Target, a 2'-5' RNA ligase family protein from Streptomyces: MTTHGDLAKGEHGGEHGADGWPDIPGDTALTLRIPEADPLVRAGFPAHVTVLYPFLHESRIDARLDGELSALFAGHDAFTLTFAAFGRYPGVLYLDPWPRDLVQVLTKELTQRWPEAVPYRGIFGAGLDPHLTVANSEGPATQEAAYDRLESDIATALPLVCRVRTVDLIVWDGSRWQSRTEYALG

Starting minibinder, 68 residues: ELDIKEELKNKEFTKESVEEVLKKISKESKAEIKKLARELLKAMKKKGVDESDPIYKEVRKHFQAFFI

The target site includes the aromatic residues Trp21, Phe45, Tyr53, Tyr89, Tyr94 and Trp177, and a loop holding Tyr120, Phe124 and Asp129. The binder meets it with helices 2, 3 and 4 and a short tail. Every structure and outcome here comes from computation, with nothing measured in an assay.

Each design is compared with the parent sequence, meaning the best so far. Substituted residues are always the binder's, and the residues they touch are the target's.

## Design 1

Problem: In helix 3, Arg38 forms a salt bridge with Asp19; in helix 4, Phe63 rests against Phe124. What happens to predicted binding with R38Q/F63K?

Solution: It falls sharply, and no reliable complex emerges. A charged lysine probably suits the aromatic Phe124 poorly, though the two substitutions are not separated.

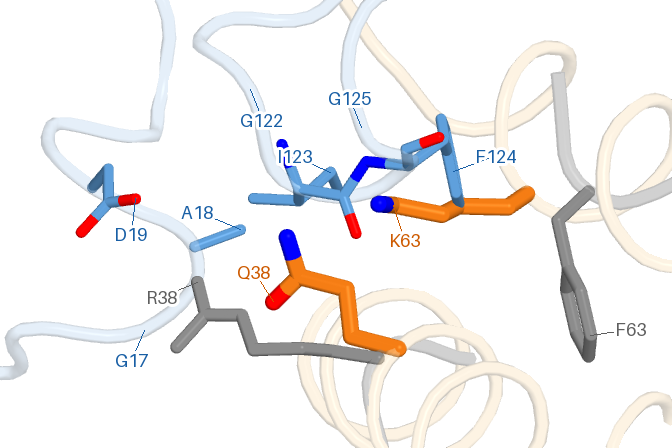
R38Q/F63K overlaid on the parent's pose near target Asp19 and Phe124, with old side chains gray, new ones orange and target residues blue. Dashes in these pictures mark polar contacts in a single prediction; the description keeps to bonds found in a majority of the models.

## Design 2

Problem: Arg38 pairs with Asp19, Lys57 lies near the similarly charged Arg100, and Ala65 hydrogen-bonds through its backbone to Thr133 and Asn136. Does R38H/K57R/A65V disrupt association?

Solution: No, predicted association is essentially unaffected. His38 touches Ile123, Arg57 grazes Asp129, and Val65 adds packing against Val92, Tyr94 and His131. The salt bridge may be dispensable, or the new packing may compensate.

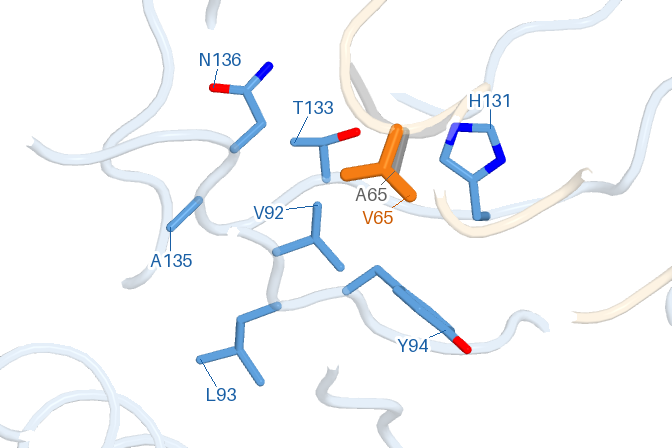
A65V beside target Val92, Tyr94, His131 and Thr133.

## Design 3

Problem: Leu41 touches Phe124, Lys61 lies against Tyr94 and pairs with Asp96, and the terminal Ile68 sits among Phe45, Tyr53, Ile170 and Trp177. How does L41F/K61R/I68Q rank against the parent sequence?

Solution: About level in predicted binding. Phe41 and Arg61 keep those contacts. Gln68 shifts to His48 and Thr133, and new backbone hydrogen bonds to Tyr120 and His131 may offset its lost hydrophobic packing.

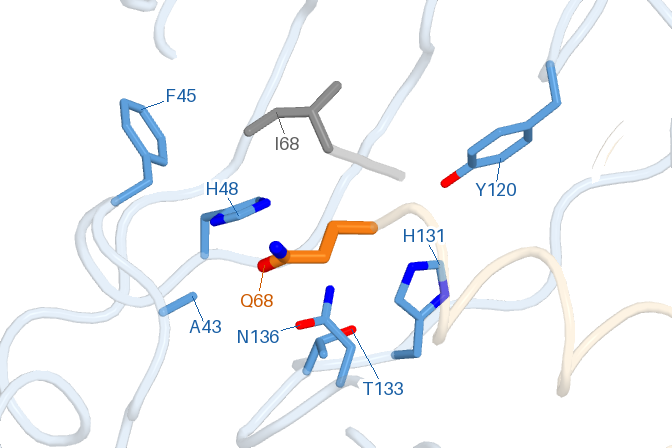
I68Q near target His48, Tyr120, His131 and Thr133.

## Design 4

Problem: Leu41 and Arg60 both touch Phe124, and Arg60 also meets Gly127 and forms a salt bridge with Asp129. What does L41G/R60I do to binding?

Solution: Predicted binding decreases. Gly41 only brushes Ile123, while Ile60 keeps Phe124 but cannot pair with Asp129. Both losses plausibly loosen the hold on this loop.

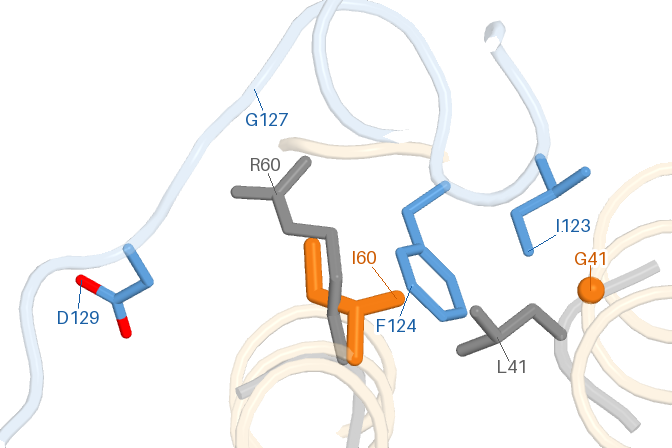
L41G/R60I near target Ile123, Phe124 and Asp129.

## Design 5

Problem: Arg60 pairs with Asp129, and Phe66, at the end of helix 4, lies against Gly91, Val92, Asn136 and Ser137. Does R60F/F66T disrupt association?

Solution: Yes, severely in the prediction. Phe60 packs against Tyr120, Phe124 and Gly127 without the salt bridge, Thr66 finds no lasting partner, and binder helix 2 loses contacts with target Tyr89 and Pro90. The added aromatic packing apparently cannot cover these losses.

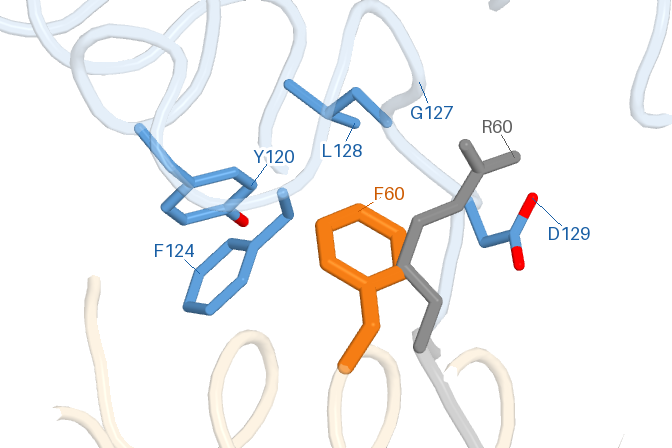
R60F beside target Tyr120, Phe124, Gly127 and Asp129.

## Design 6

Problem: Lys34 lies against Trp21, Lys61 pairs with Asp96, and Phe66 covers Val92 and its neighbours. Where does K34L/K61M/F66G rank?

Solution: Below the parent sequence in predicted binding. Leu34 moves to Ile123 and Phe124, Met61 keeps Tyr94 but loses the salt bridge, and Gly66 scarcely reaches Asn136. The missing ring and lost charge pair are both plausible causes.

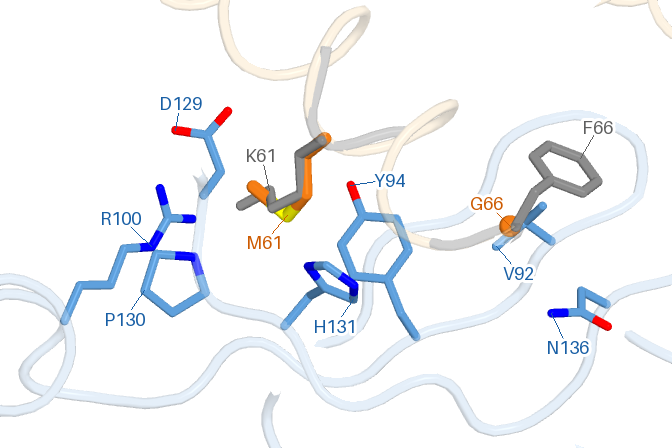
K61M/F66G near target Val92, Tyr94, Asp129 and Asn136.

## Design 7

Problem: Ser26 in helix 2 touches Pro90, Phe66 covers Val92, and Ile68 occupies the hydrophobic pocket by Trp177. What happens to binding with S26Y/F66Q/I68W?

Solution: It is predicted to decrease. Tyr26 adds Gly91, Trp68 adds Thr31 and His48, and Gln66 hydrogen-bonds to Gly91, Asn136 and Ser137. Polar bonds may be a poor replacement for the ring at 66, though the two bulkier residues could also contribute.

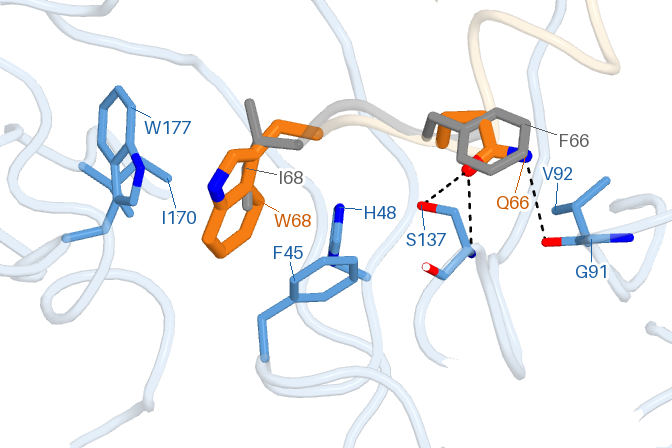
F66Q/I68W among target Phe45, His48, Gly91, Ser137 and Trp177.

## Design 8

Problem: Arg38 pairs with Asp19, Leu41 rests on Phe124, and Tyr56 in helix 4 only grazes Phe124. Does R38P/L41M/Y56W disrupt association?

Solution: No, predicted association is promoted, and this becomes the parent sequence. Pro38 meets Ile123, Met41 keeps Phe124, and Trp56 both packs against Phe124 and hydrogen-bonds to its backbone. Closer enclosure of this hydrophobic loop likely outweighs the lost salt bridge, but no single substitution can be credited.

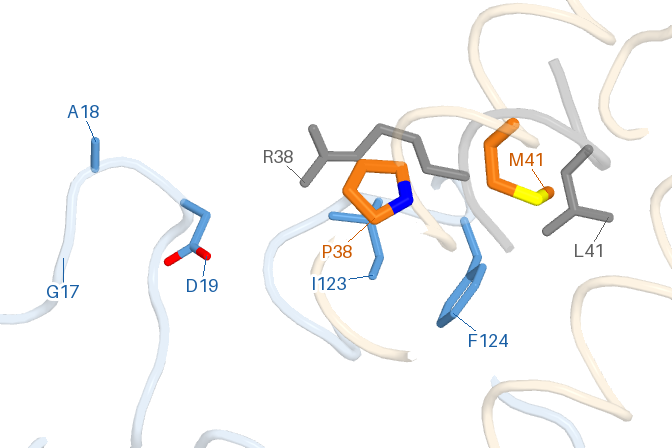
R38P/L41M near target Asp19, Ile123 and Phe124.

## Design 9

Problem: Lys34 touches Trp21 and Phe63 touches Phe124. Gln64 packs against Tyr120 and Phe124 and hydrogen-bonds to the backbone of Gly127 and Asp129. How does K34E/F63K/Q64A rank?

Solution: Far below the parent sequence in predicted binding, with no dependable pose. F63K also appears in design 1, which casts suspicion on it, though alanine at 64 also removes a hydrogen-bonding side chain.

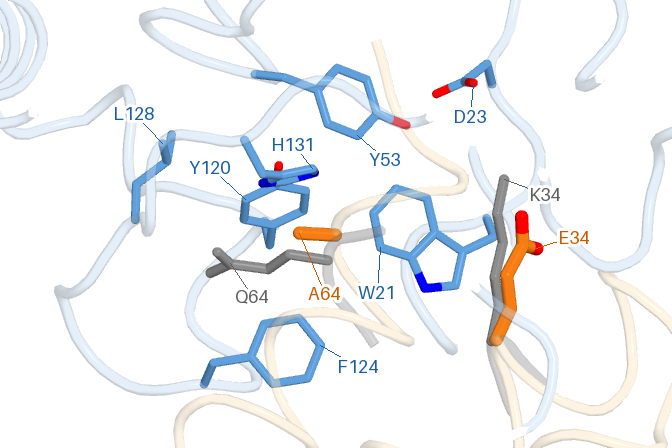
K34E/Q64A overlaid on the parent's pose near target Trp21, Tyr120 and Phe124.

## Design 10

Problem: Met41 touches Phe124, while Glu51, in a binder loop, meets Gly125 and hydrogen-bonds to the backbone of Ala126. What does M41L/E51K do to binding?

Solution: Predicted binding drops steeply. Leu41 still touches Phe124, but Lys51 loses steady contact and binder Trp56 lets go of Phe124. Since leucine serves at 41 in the starting design, the charge reversal is the likelier cause, though it is not isolated.

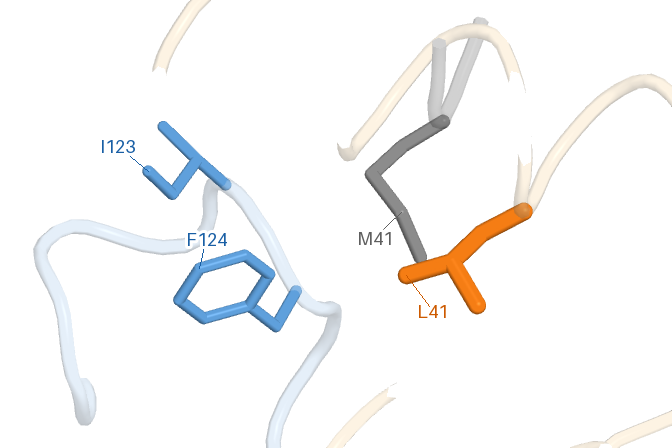
M41L beside target Ile123 and Phe124.

## Design 11

Problem: Lys23 in helix 2 touches Pro90, and Ile68 fills its pocket while bonding through its backbone to Thr50. Does K23H/I68Q disrupt association?

Solution: No, predicted association barely changes. His23 keeps Pro90. Gln68 retains much of the packing and hydrogen-bonds to His48 and Trp177, suggesting that the pocket accommodates polar groups.

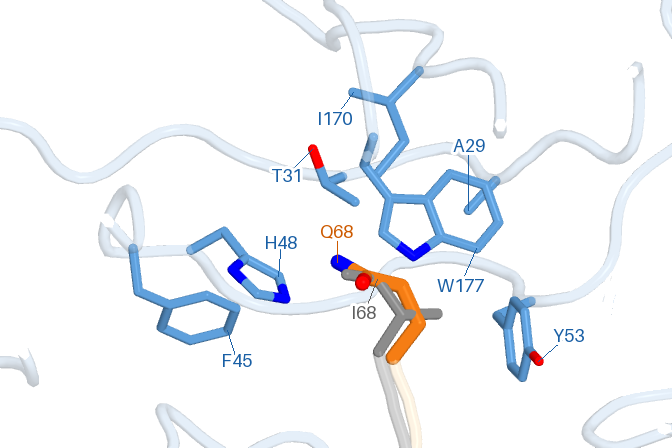
I68Q among target His48, Tyr53, Ile170 and Trp177.

## Design 12

Problem: Leu22 touches Tyr89. In the tail, Phe67 lies among Trp21, Tyr53, Tyr120 and Phe124, and Ile68 reaches Ile170 and Trp177. Where does L22I/F67L/I68S rank?

Solution: Roughly level with the parent sequence in predicted binding. Ile22 loses contact, Leu67 gives up only Tyr53, and Ser68 hydrogen-bonds to His48. Backbone bonds from 68 to Thr50 and Tyr120 may anchor the tail despite smaller side chains.

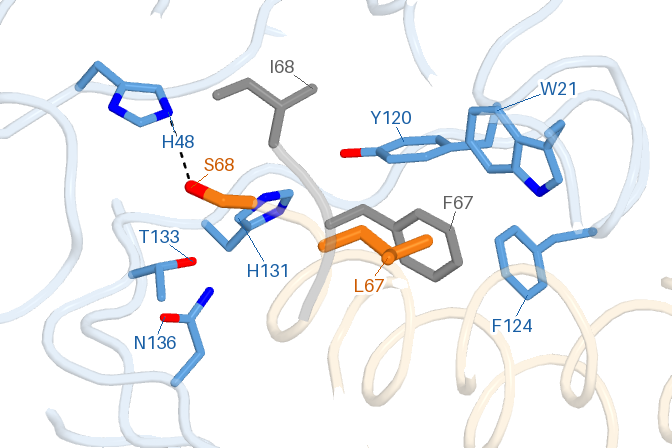
F67L/I68S near target Trp21, His48, Tyr120 and Phe124.

## Design 13

Problem: Pro38 touches Ile123, while Ala65 and Phe66 both meet Val92 and Asn136. What happens to binding with P38Q/A65Y/F66T?

Solution: Predicted binding decreases. Gln38 keeps Ile123 and Tyr65 reaches Tyr89, Tyr94, Asp129 and His131, but Thr66 makes only a backbone bond to Asn136. Binder Trp56 also leaves target Phe124. Losing the ring at 66 is again a plausible cause.

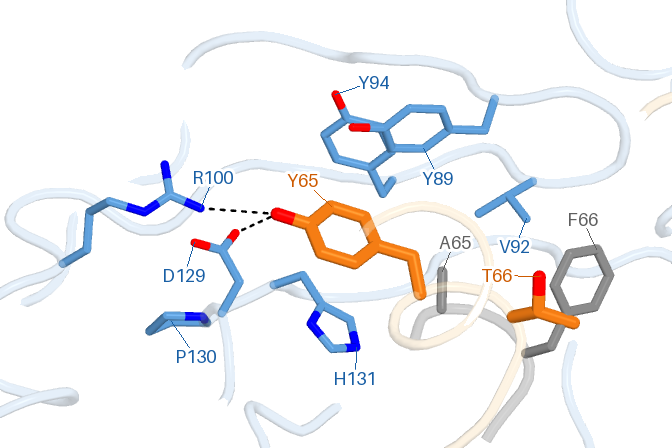
A65Y/F66T near target Tyr89, Val92, Tyr94 and Asp129.

## Design 14

Problem: Ala65 touches Val92 and bonds through its backbone to Thr133 and Asn136; Ile68 sits in the Trp177 pocket. Does A65H/I68L disrupt association?

Solution: No, predicted association improves, and this is the new parent sequence. His65 packs against Tyr89, Val92, Tyr94 and His131 and hydrogen-bonds to Thr133. Leu68 keeps the pocket contacts, adding His48 and a backbone bond to Tyr120. Together they probably fit the surface more closely, though their shares are unknown.

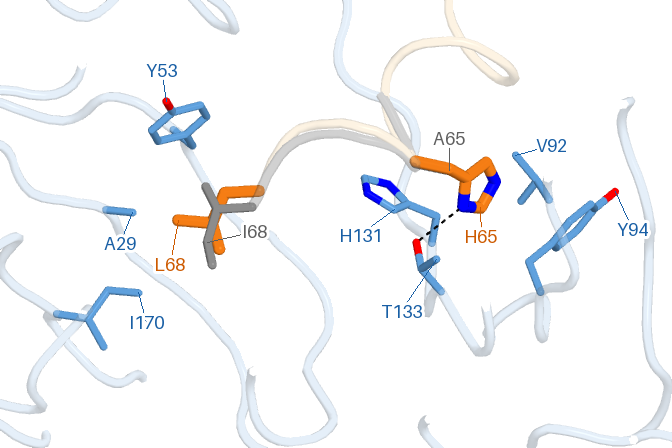
A65H/I68L near target Tyr53, Tyr94, His131, Thr133 and Ile170.

## Design 15

Problem: Lys61 lies against Tyr89 and Tyr94 and pairs with Asp96. His62 touches Tyr89 and hydrogen-bonds to the backbone of Pro90. How does K61R/H62T rank?

Solution: About level with the parent sequence in predicted binding. Arg61 pairs with Asp129 instead, and Thr62 keeps only Tyr89. One salt bridge seems to stand in for the other.

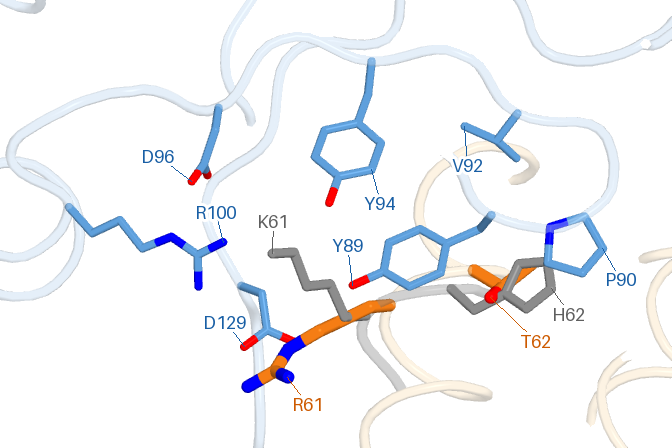
K61R/H62T near target Tyr89, Pro90, Asp96 and Asp129.

## Design 16

Problem: Ala37 in helix 3 touches Phe124, and Arg60 pairs with Asp129. What does A37G/R60E do to binding?

Solution: It is predicted to weaken. Gly37 loses contact, and Glu60 keeps packing against Phe124 and Gly127 but has no salt bridge. An acid near Asp129 is probably unfavorable, and glycine may also loosen the helix.

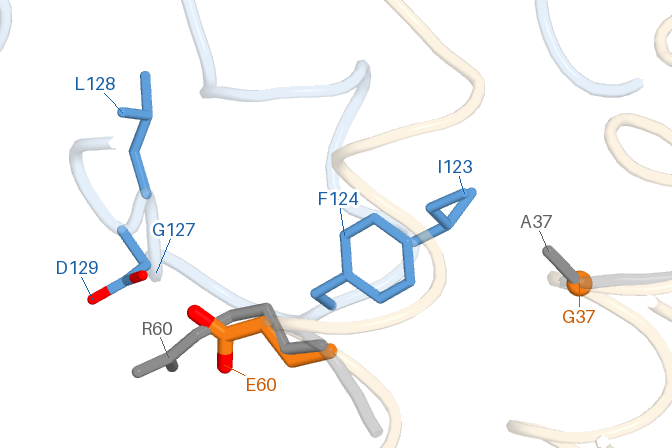
A37G/R60E near target Phe124, Gly127 and Asp129.

## Design 17

Problem: Along helix 3, Lys30 pairs with Glu138, Lys34 touches Trp21, and Lys35 brushes Asp19. Does K30R/K34R/K35R disrupt association?

Solution: No, predicted association stays much the same. Arg30 keeps Glu138, Arg34 keeps Trp21 and adds a salt bridge with Asp23, and Arg35 touches Gly20. Swaps that preserve charge appear to matter little here.

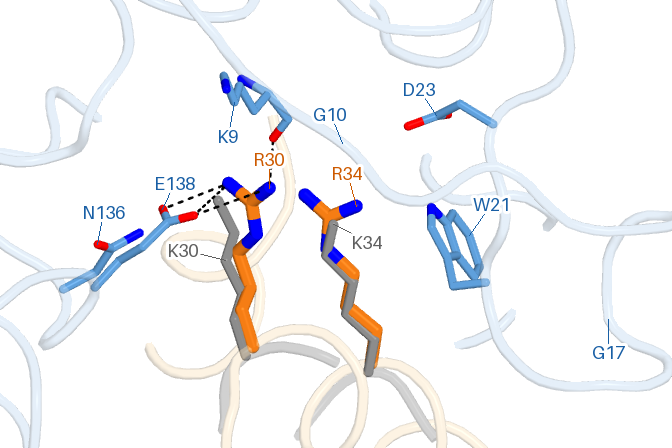
K30R/K34R near target Trp21, Asp23 and Glu138.

## Design 18

Problem: Met41 touches Phe124, and Lys61 packs against Tyr89 and Tyr94 while pairing with Asp96. Where does M41V/K61Y rank?

Solution: Below the parent sequence in predicted binding. Val41 still touches Phe124, and Tyr61 hydrogen-bonds to Asp96 and the backbone of Pro130. The lost positive charge may matter, as may binder Glu51 releasing target Gly125 and Ala126.

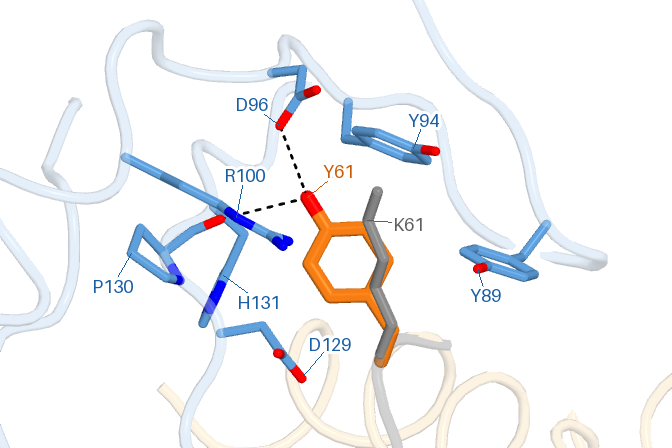
K61Y among target Tyr89, Tyr94, Asp96 and Asp129.

## What the target wants

The best overall is design 14, which carries R38P/L41M/Y56W/A65H/I68L and is predicted, with a confidently modelled interface, to bind far better than the starting design.

Final sequence: ELDIKEELKNKEFTKESVEEVLKKISKESKAEIKKLAPELMKAMKKKGVDESDPIWKEVRKHFQHFFL

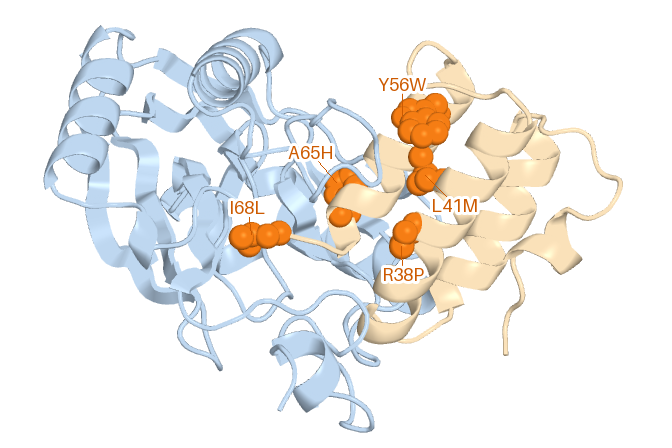
The final complex, with the target pale blue, the binder pale orange and side chains that differ from the start as orange spheres.

Because substitutions come in groups, preferences at single positions are inferences. The predictions favor enclosing target Ile123 and Phe124 with the binder's nonpolar Ala37, Pro38, Met41, Trp56 and Phe63, while binder Glu51 and Gln64 hydrogen-bond to the same loop's backbone. In binder helix 4, they favor arginine at 60 facing target Asp129, lysine or arginine at 61, histidine at 65 against target Tyr94 and His131, and phenylalanine at 66 over target Val92.

The binder's tail is more tolerant: phenylalanine or leucine serves at 67, and although the best design has leucine at 68, glutamine and serine also hold their own with the backbone bonded to target Thr50.

The predictions argue against lysine at binder positions 51 or 63, losing the positive charge at 60 or 61, glycine at 37 or 41, and small or polar residues at 66. Extra contacts elsewhere do not appear to repay those losses.